# Refining a minibinder against a DUF3575 protein

The target is a DUF3575 domain-containing protein from a Flavobacteriaceae bacterium.

Target sequence: MKKLILLFTLLFVITLNAQEQPQETPLVNEIKLNVGYSLLAVPEFSFERILNEESSVGISLAVSIDNDVDLNYILTPYYRFFFGKKHAAGFFIEGNAAVFSEQYNFKNETGFGLGIAVGGKFLSKRNWIGELHLGLGRTLINEDKIAEAYPRVGISIGKRF

Starting binder: EKKKKSFADYVFSDDRFEFLLRLMVPFLEVLGENFDPDDPEFGPAYSFFRSLADSFSERRRRR

Backbone model:
């Protein structure tokens, strides 16, 4: 008798917990391709996570496939604040950091820097994204061997999901 | 042969930065057809980048 009561109690608790499903979350993830950089043989992809209506964090990775540029890759974690205040979209400012590798004297050198950008994110009703951003950053580590600045420029398309 | 450029020098070189600005024009035109430039959410961003594109086009016409 007592074991059966315990079993029903445990099953009841499990059933109650199974009925508490998480609310369907709003669309908070974005993947984007920098078409501008990609056409310059430096394809860049970004993943962005919306934190609220006014802010997001993300990370961009660009790799060079062109022999005319010293860049091997640049990895850019970033934070954005959106002045539109409704959809994490519209006019924004961005703070970013960059870890990037460039060739110097036939060796790969790694630099680190901090930067800022401004931009506009245009969100369609079907959650497609057009984005423009413009900025630059300053190299803070290894600036003797690697460029003292890095660009943050984008003409991007993407999707929120 | 030319020496390789840093990433910043590559992107901001006259040839490549001009390409990006020229690409931005039709991109902005598509945006302008789909968004109200007076929209409080999108209008300020559209106006900023449109002004930027127009400013660089003006400089190219001057001698």
């Amino acid at each position: 008798m007592k074991k059966l009561i315990l079993l029903f109690t445990l099953l009841f608790v499990i059933t109650l917990n199974a009925q508490e499903q998480p609310q369907e979350t709003p669309l908070v993830n974005e993947i984007k391709l920098n078409v501008g950089y990609s056409l310059l043989a430096v394809p860049e992809f970004s993943f962005e996570r919306i934190l609220n209506e006014e802010s997001s964090v993300g990370i961009s990775l660009a790799v060079s496939i062109d022999n005319d540029v010293d860049l091997n890759y640049i990895l850019t974690p970033y934070y954005r604040f959106f002045f539109g205040k409704k959809h994490a979209a519209g006019f924004f400012i961005e703070g970013n950091a960059a870890v990037f590798s460039e060739q110097y004297n036939f060796k790969n050198e790694t630099g680190f820097g901090l930067g800022i950008a401004v931009g506009g994110k245009f969100l369609s009703k079907r959650n497609w994204i057009g984005e423009l951003h413009l900025g630059l950053g300053r190299t803070l580590i290894n600036e003797d061997k690697i460029a003292e600045a890095y660009p943050r420029v984008g003409i991007s398309i993407g999707k929120r999901f | 042969e030319k020496k390789k450029k840093s990433f910043a020098d590559y992107v901001f070189s006259d040839d490549r930065f001009e390409f990006l600005l020229r690409l931005m024009v039709p991109f902005l035109e598509v945006l302008g057809e789909n968004f109200d430039p007076d929209d409080p959410e999108f209008g300020p961003a559209y106006s900023f980048f449109r002004s930027l594109a127009d400013s660089f086009s003006e400089r190219r016409r001057r001698r």

Every structure and binding outcome here comes from prediction, and nothing has been measured.

## Variant 1

What happens with F7M in the binder's first helix, plus F42T and A45V in its third?

Result: The variant ranks far worse than the starting design, which remains the incumbent. Met7 keeps most of Phe7's largely hydrophobic site but loses target Ile74 and a backbone hydrogen bond to target Glu102. Thr42 retains only target Phe122, while Val45 adds contacts nearby. Losing aromatic bulk may be costly, though no swap is isolated.

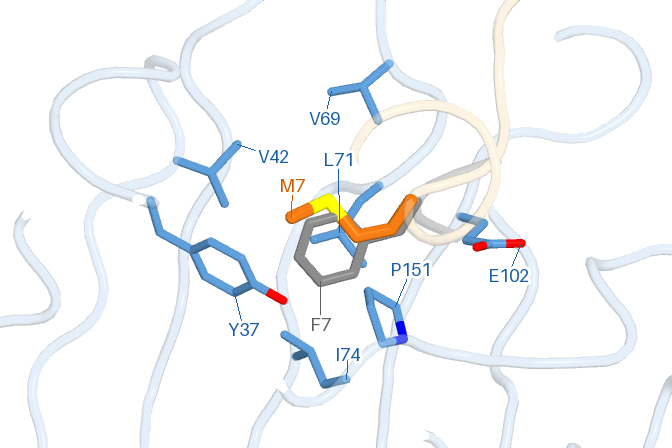
F7M, with the old side chain gray, the new one orange and target residues, including Tyr37, Ile74 and Glu102, blue. In every panel, a dashed line is a polar contact in that particular model; the text counts only contacts that most of the models share.

## Variant 2

How do Y10V and V11Y in helix 1 fare alongside A45F in helix 3?

Result: Predicted affinity is far lower, and the binder cannot be placed reliably. In the incumbent, Tyr10 hydrogen-bonds to target Asp66 and the Leu40 backbone, which valine's side chain cannot do. Val11 and Ala45 already touch the target, so rings there may cause crowding.

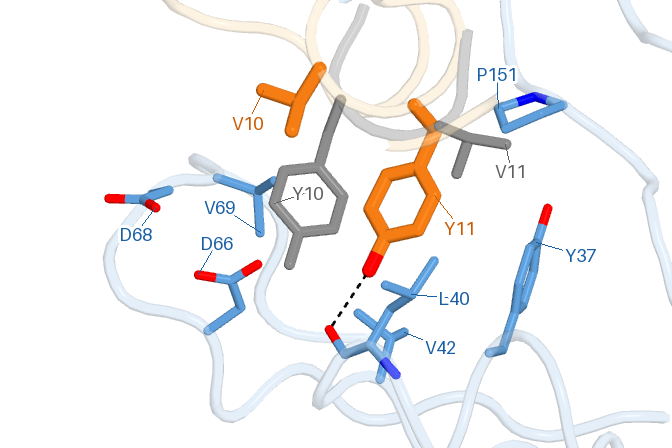
V11Y and Y10V near target Tyr37, Leu40, Asp66 and Pro151.

## Variant 3

What follows from K4Y in the N-terminal loop and F49D in helix 3?

Result: This pair ranks far worse, with no dependable binding arrangement. Lys4 normally lies along the acidic target loop from Asn67 to Asp70, and Phe49 rests against target Gly119, Leu132 and His133. Putting a charge against that mostly nonpolar patch is a plausible problem, as is removing one beside the acidic loop.

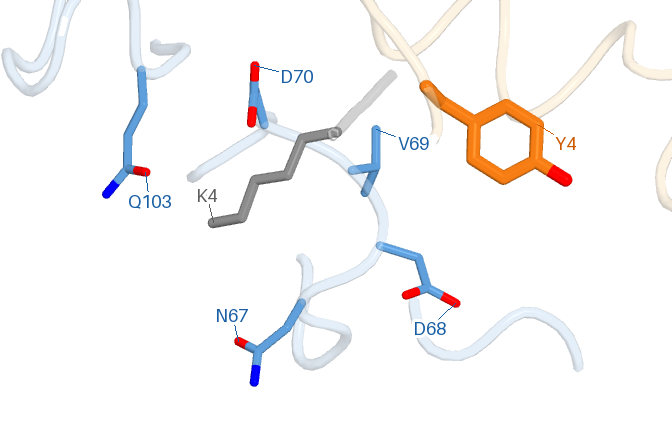
K4Y beside target Asn67 to Asp70 and Gln103.

## Variant 4

How does the binder respond to F12M in helix 1 and F35P in helix 2?

Result: The incumbent ranks far better than this variant. Phe12 covers target Pro151 and Val153, and Phe35 covers target Phe122 and Leu123, but neither replacement holds a consistent contact. The rings' broad surfaces probably matter, and proline may also distort the helix.

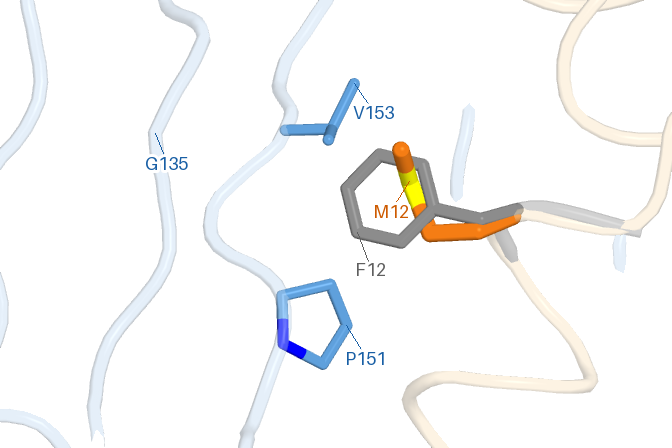
F12M near target Gly135, Pro151 and Val153.

## Variant 5

Where does F35L in helix 2, combined with F42V and A45R in helix 3, leave the design?

Result: It ranks worse. Leu35 keeps target Phe122 but lets go of Leu123, and Val42 only grazes Phe122. Arg45 brings a charge against target Gly90, Phe91 and Phe122. Thinner hydrophobic cover around Phe122 may explain the decline.

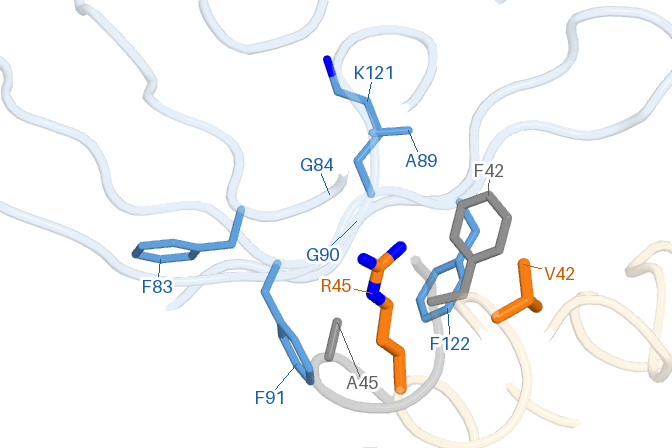
A45R and F42V near target Gly90, Phe91, Lys121 and Phe122.

## Variant 6

What is the effect of K5M in the N-terminal loop with F42V and F49Y in helix 3?

Result: Predicted affinity is lower. Met5 preserves the backbone hydrogen bonds to target Asp68 and Asp70, which need no particular side chain. Val42 touches only target Phe122 and Tyr49 only target Leu132, while binder Glu41 loses target Lys86's neighbor, His87. Helix 3 appears less well seated in this combination.

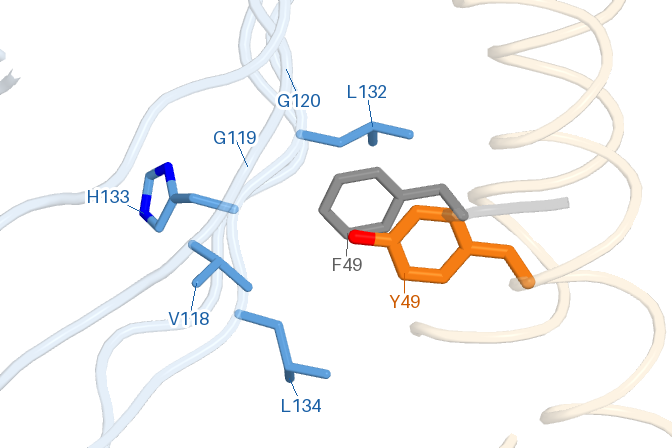
F49Y near target Gly119, Leu132 and His133.

## Variant 7

What comes of K4H and K5N in the N-terminal loop, together with F19Y in helix 2?

Result: The ranking is about the same, so the incumbent stays. His4 trades Lys4's hydrogen bond with target Gln103 for one with Glu102, and Asn5 still bonds to target Asp68 and Asp70. Tyr19 covers target Leu39 and Leu40 just as phenylalanine does. The exchanges seem to balance.

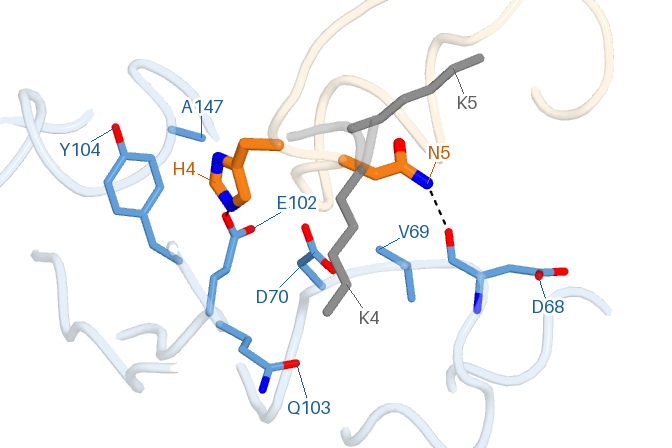
K4H and K5N near target Asp68, Asp70, Glu102 and Gln103, with the old binder laid onto the new pose.

## Variant 8

How do the loop swaps K5M and S6H perform with R16N in helix 2?

Result: The variant ranks better and becomes the incumbent, carrying all three swaps forward. Ser6 only brushes the target, whereas the longer His6 hydrogen-bonds to target Asp70 and rests on Ala147. Met5 keeps its backbone bonds. Asn16 still touches target Leu40 but gives up arginine's salt bridge to Asp68. His6 is a plausible source of the gain, though it is not tested alone.

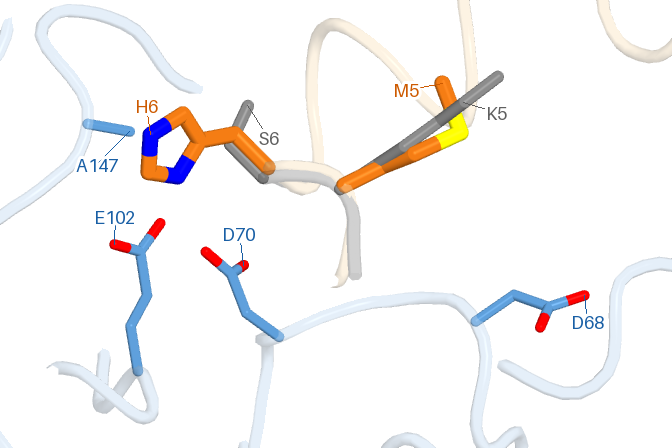
S6H and K5M near target Asp68, Asp70, Glu102 and Ala147.

## Variant 9

What do Y10F in helix 1, and L20F and F35W in helix 2, do to the ranking?

Result: The design ranks worse. Lacking a hydroxyl, Phe10 loses the hydrogen bond to the target's Leu40 backbone. Phe20 reaches additional target residues, Tyr37 and Val153, and Trp35 bonds to the target's Leu123 backbone, but binder Phe27 loses target Ser156 and Ile157. The larger rings may gain contacts at a neighbor's expense.

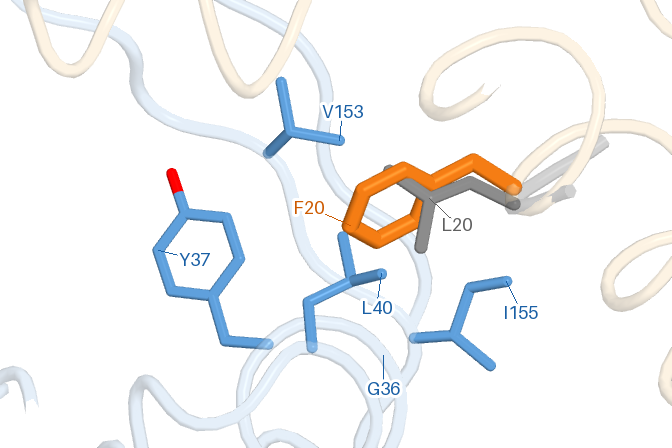
L20F among target Gly36, Tyr37, Leu40, Val153 and Ile155.

## Variant 10

What happens when L20V in helix 2 accompanies F42N in helix 3?

Result: The pair lowers predicted affinity. The shorter Val20 keeps target Ile155 but no longer reaches Gly36 or Leu40. Asn42 gains a hydrogen bond to the target's Leu123 backbone, yet binder Phe35 loses target Phe122 and Leu123. The polar gain probably cannot repay the lost hydrophobic packing.

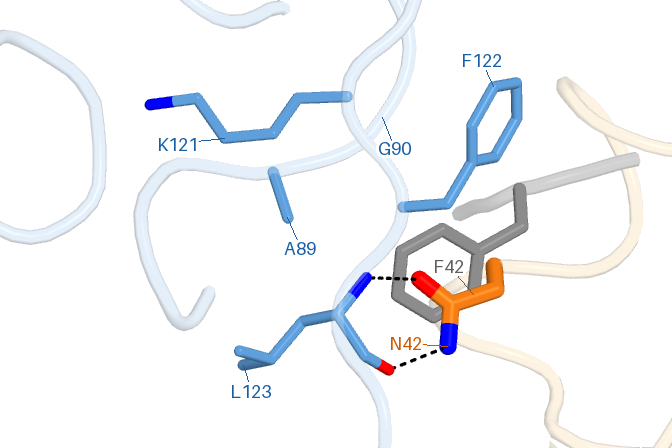
F42N near target Lys121, Phe122 and Leu123.

## Variant 11

How does a variant with M24I and F27S in helix 2 and A45H in helix 3 compare?

Result: It ranks far worse. Phe27 spans target Gly130 to Leu132 and Ile155 to Ile157, while Ser27 merely skims Ile155. Ile24 shifts from target Leu132 to Ile155, and His45 loses target Phe122. Stripping away Phe27's broad nonpolar surface is the likeliest cause, although the other swaps may contribute.

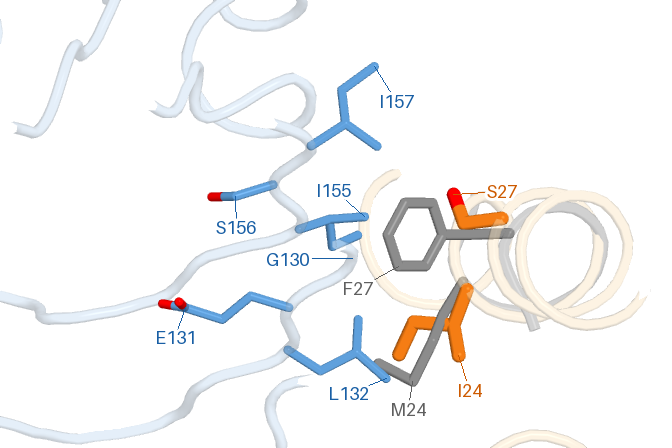
F27S and M24I near target Gly130, Leu132, Ile155 and Ile157.

## Variant 12

What does M24A in helix 2 produce when joined by F42V and F49Y in helix 3?

Result: Predicted affinity is higher, and this trio passes into the new incumbent. Ala24 still touches target Leu132, Val42 keeps target Phe122, and Tyr49 exchanges target Gly119 for Leu134 while holding Leu132. Binder Leu28, Leu31 and Phe35 gain target Phe122, Gly130 and Trp128, respectively, so a smaller residue 24 may let helix 2 settle closer. F42V and F49Y also appear in variant 6, which ranks worse, suggesting that their value depends on context.

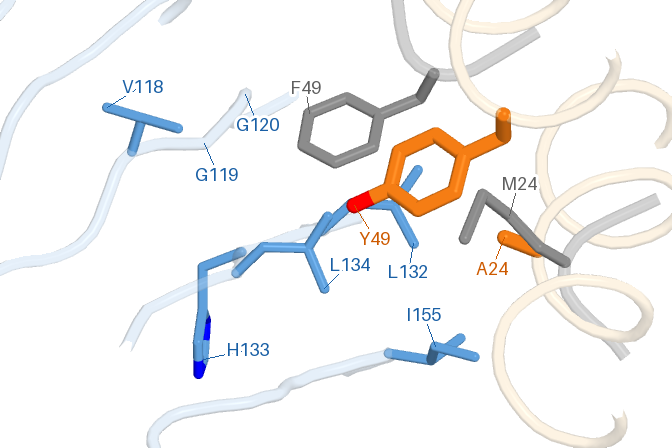
F49Y and M24A near target Gly119, Leu132, Leu134 and Ile155.

## Variant 13

How does K4H in the N-terminal loop fare when paired with L28F in helix 2?

Result: The variant ranks far worse. His4 replaces Lys4's extensive loop contacts with a backbone bond to target Asp70, and binder Met5 and His6 each lose hydrogen bonding. Phe28 touches the same target residues as leucine, Phe122 and Leu132, but binder Phe35 loses target Trp128. Since variant 7 tolerates K4H, the bulkier Phe28 or the changed background may be responsible.

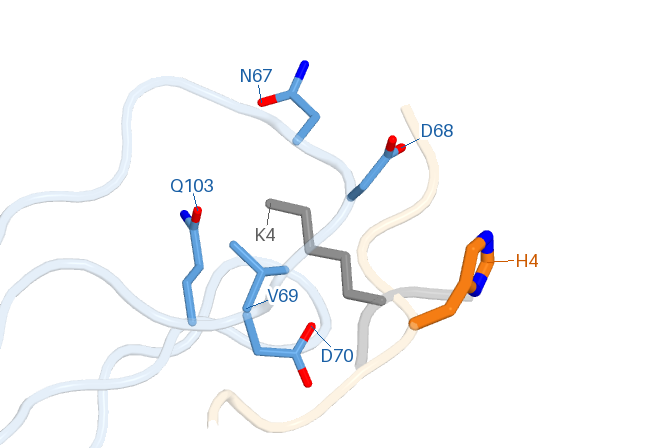
K4H beside target Asn67 to Asp70 and Gln103.

## Variant 14

What is the outcome of F12A in helix 1 with F17R in helix 2?

Result: Predicted affinity falls a long way. Phe12 rests on target Pro151 and Val153, and Phe17 on target Leu134, but neither replacement stays in touch with the target. Alanine is probably too short and arginine too polar for these nonpolar surfaces.

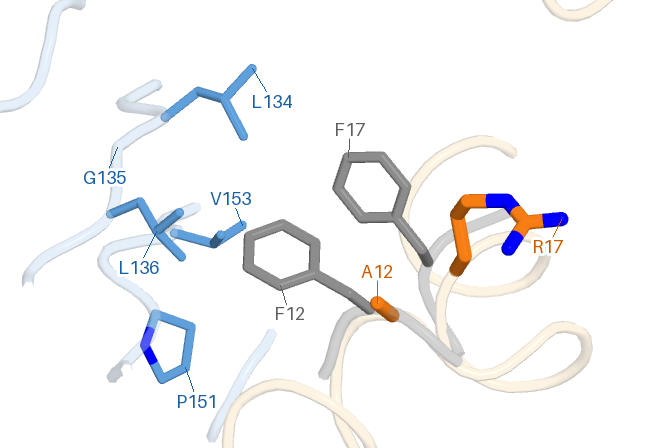
F12A and F17R near target Leu134, Pro151 and Val153.

## Variant 15

Where do the loop swaps K2H and H6S, with A24R in helix 2, place the design?

Result: They rank it far worse than the incumbent. His2 finds a new contact, target Phe106, but Ser6 gives up histidine's hydrogen bonds to target Asp70 and Glu102. Arg24 puts a long, charged side chain against target Leu132, and binder Phe35 loses target Trp128 and Ile129. Both reverse the direction of retained swaps, and either could account for the drop.

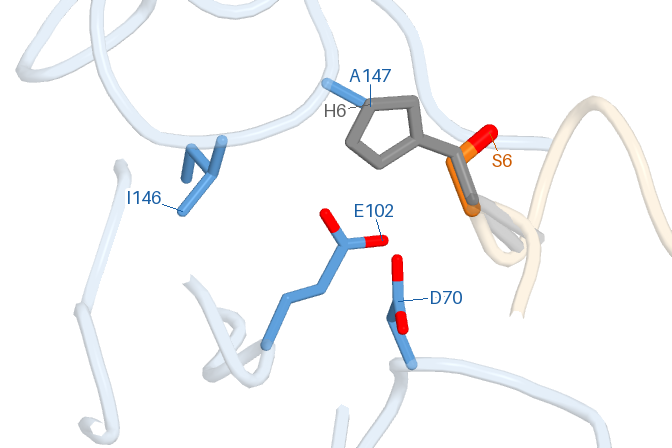
H6S near target Asp70, Glu102 and Ala147.

## Variant 16

How do A8G and F12P in helix 1 behave alongside L31M in helix 2?

Result: The combination ranks far worse, and its position on the target is uncertain. In the incumbent, Ala8 and Phe12 together cover target Ala149 to Pro151 and Val153, while Leu31 touches target Phe122 and Gly130. Glycine and proline both tend to destabilize helices, so helix 1 may lose shape as well as contact surface.

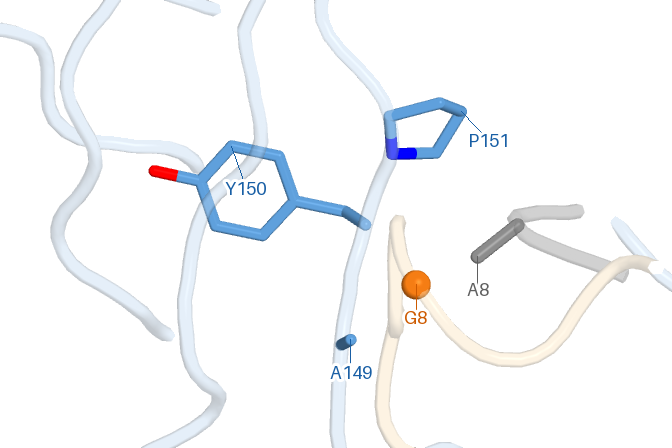
A8G near target Ala149, Tyr150 and Pro151, with the variant laid onto the earlier design's pose.

## Variant 17

What results from K3P in the N-terminal loop and P44A in helix 3?

Result: This variant ranks better and takes over as the incumbent with both swaps. Position 3 makes no lasting target contact before or after. Ala44 meets target Phe91, which Pro44 does not, and binder Glu41 gains a salt bridge to target Lys86. Alanine may regularize the helix while proline stiffens the loop, but their effects cannot be separated.

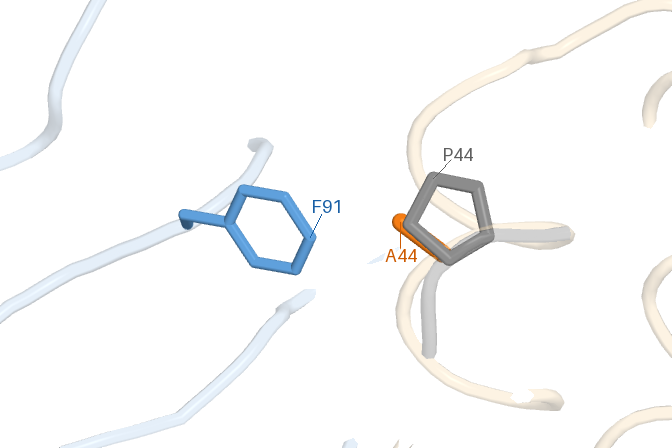
P44A beside target Phe91.

## Variant 18

What happens with K2H and R63Q near the binder's ends and A8V in helix 1?

Result: Predicted affinity is essentially unchanged, and the incumbent stays. His2 touches target Asp68 without lysine's salt bridge. Val8 covers target Ala149, Tyr150 and Pro151 as alanine does, suggesting room for a little more bulk. Residue 63 has no regular target contact in either form.

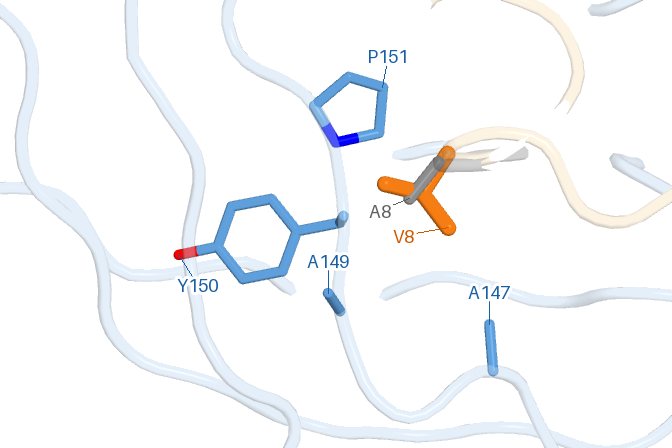
A8V near target Ala147, Ala149, Tyr150 and Pro151.

## Variant 19

How does the design respond to E41Y and A45L, both in helix 3?

Result: It ranks far worse. Tyr41 stays against target Phe91 but cannot form glutamate's salt bridge to Lys86. Leu45 touches target Phe122 as alanine does, while binder Phe35 loses target Trp128 and Ile129. The lost charge pair and the extra bulk are both plausible causes.

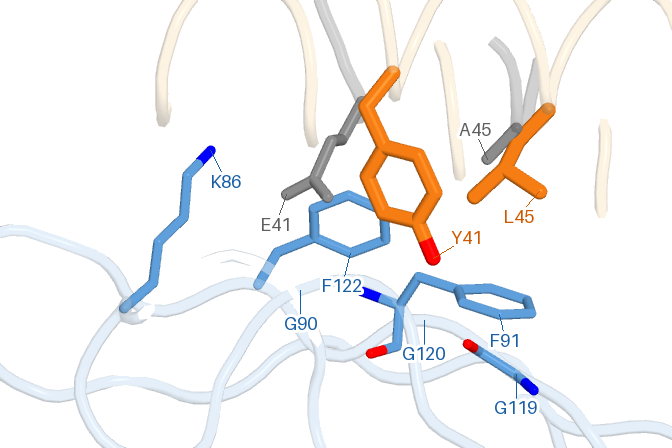
E41Y and A45L near target Lys86, Phe91 and Phe122.

## The overall best design

Variant 17 is the overall best, ranking far better than the start, with a confidently predicted interface. It carries K3P, K5M, S6H, R16N, M24A, F42V, P44A and F49Y.

Final binder: EKPKMHFADYVFSDDNFEFLLRLAVPFLEVLGENFDPDDPEVGAAYSFYRSLADSFSERRRRR

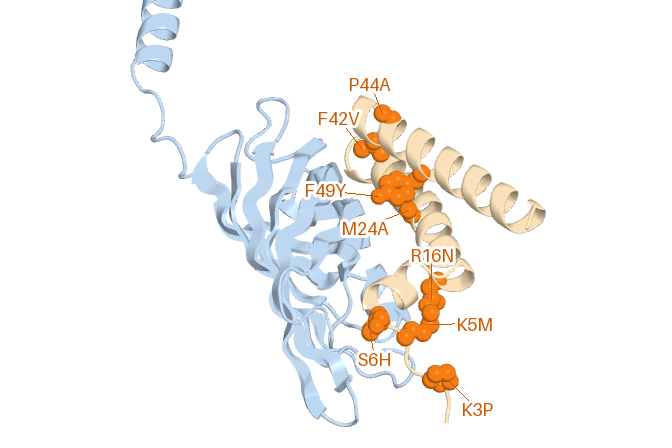
The whole final complex, with the target pale blue, the binder pale orange and side chains that differ from the start as orange spheres.

## What this target wants

The predictions favor a long hydrophobic face. In binder helix 1, Phe7, Val11 and Phe12 cover the area around target Tyr37, Pro151 and Val153, while Tyr10 bonds to the target's Leu40 backbone. In helix 2, Phe17, Leu20, Phe27 and Phe35 extend the cover across target Leu134, Ile155, Leu132 and Phe122. Small side chains are favored at binder positions 24, 44 and 45, although bulk at 42 can be reduced in only some combinations.

Polar partners are favored at the edges: binder Lys2, His6 and the backbone of residue 5 for target Asp68 and Asp70, and binder Asp39 and Glu41 for target Lys86.

The predictions argue against shrinking the rings at 12, 27 and 35, enlarging Ala45, placing charges on nonpolar patches, and putting proline or glycine into the contact helices. Because every variant combines swaps, these preferences are inferences from patterns, with no single residue's contribution established.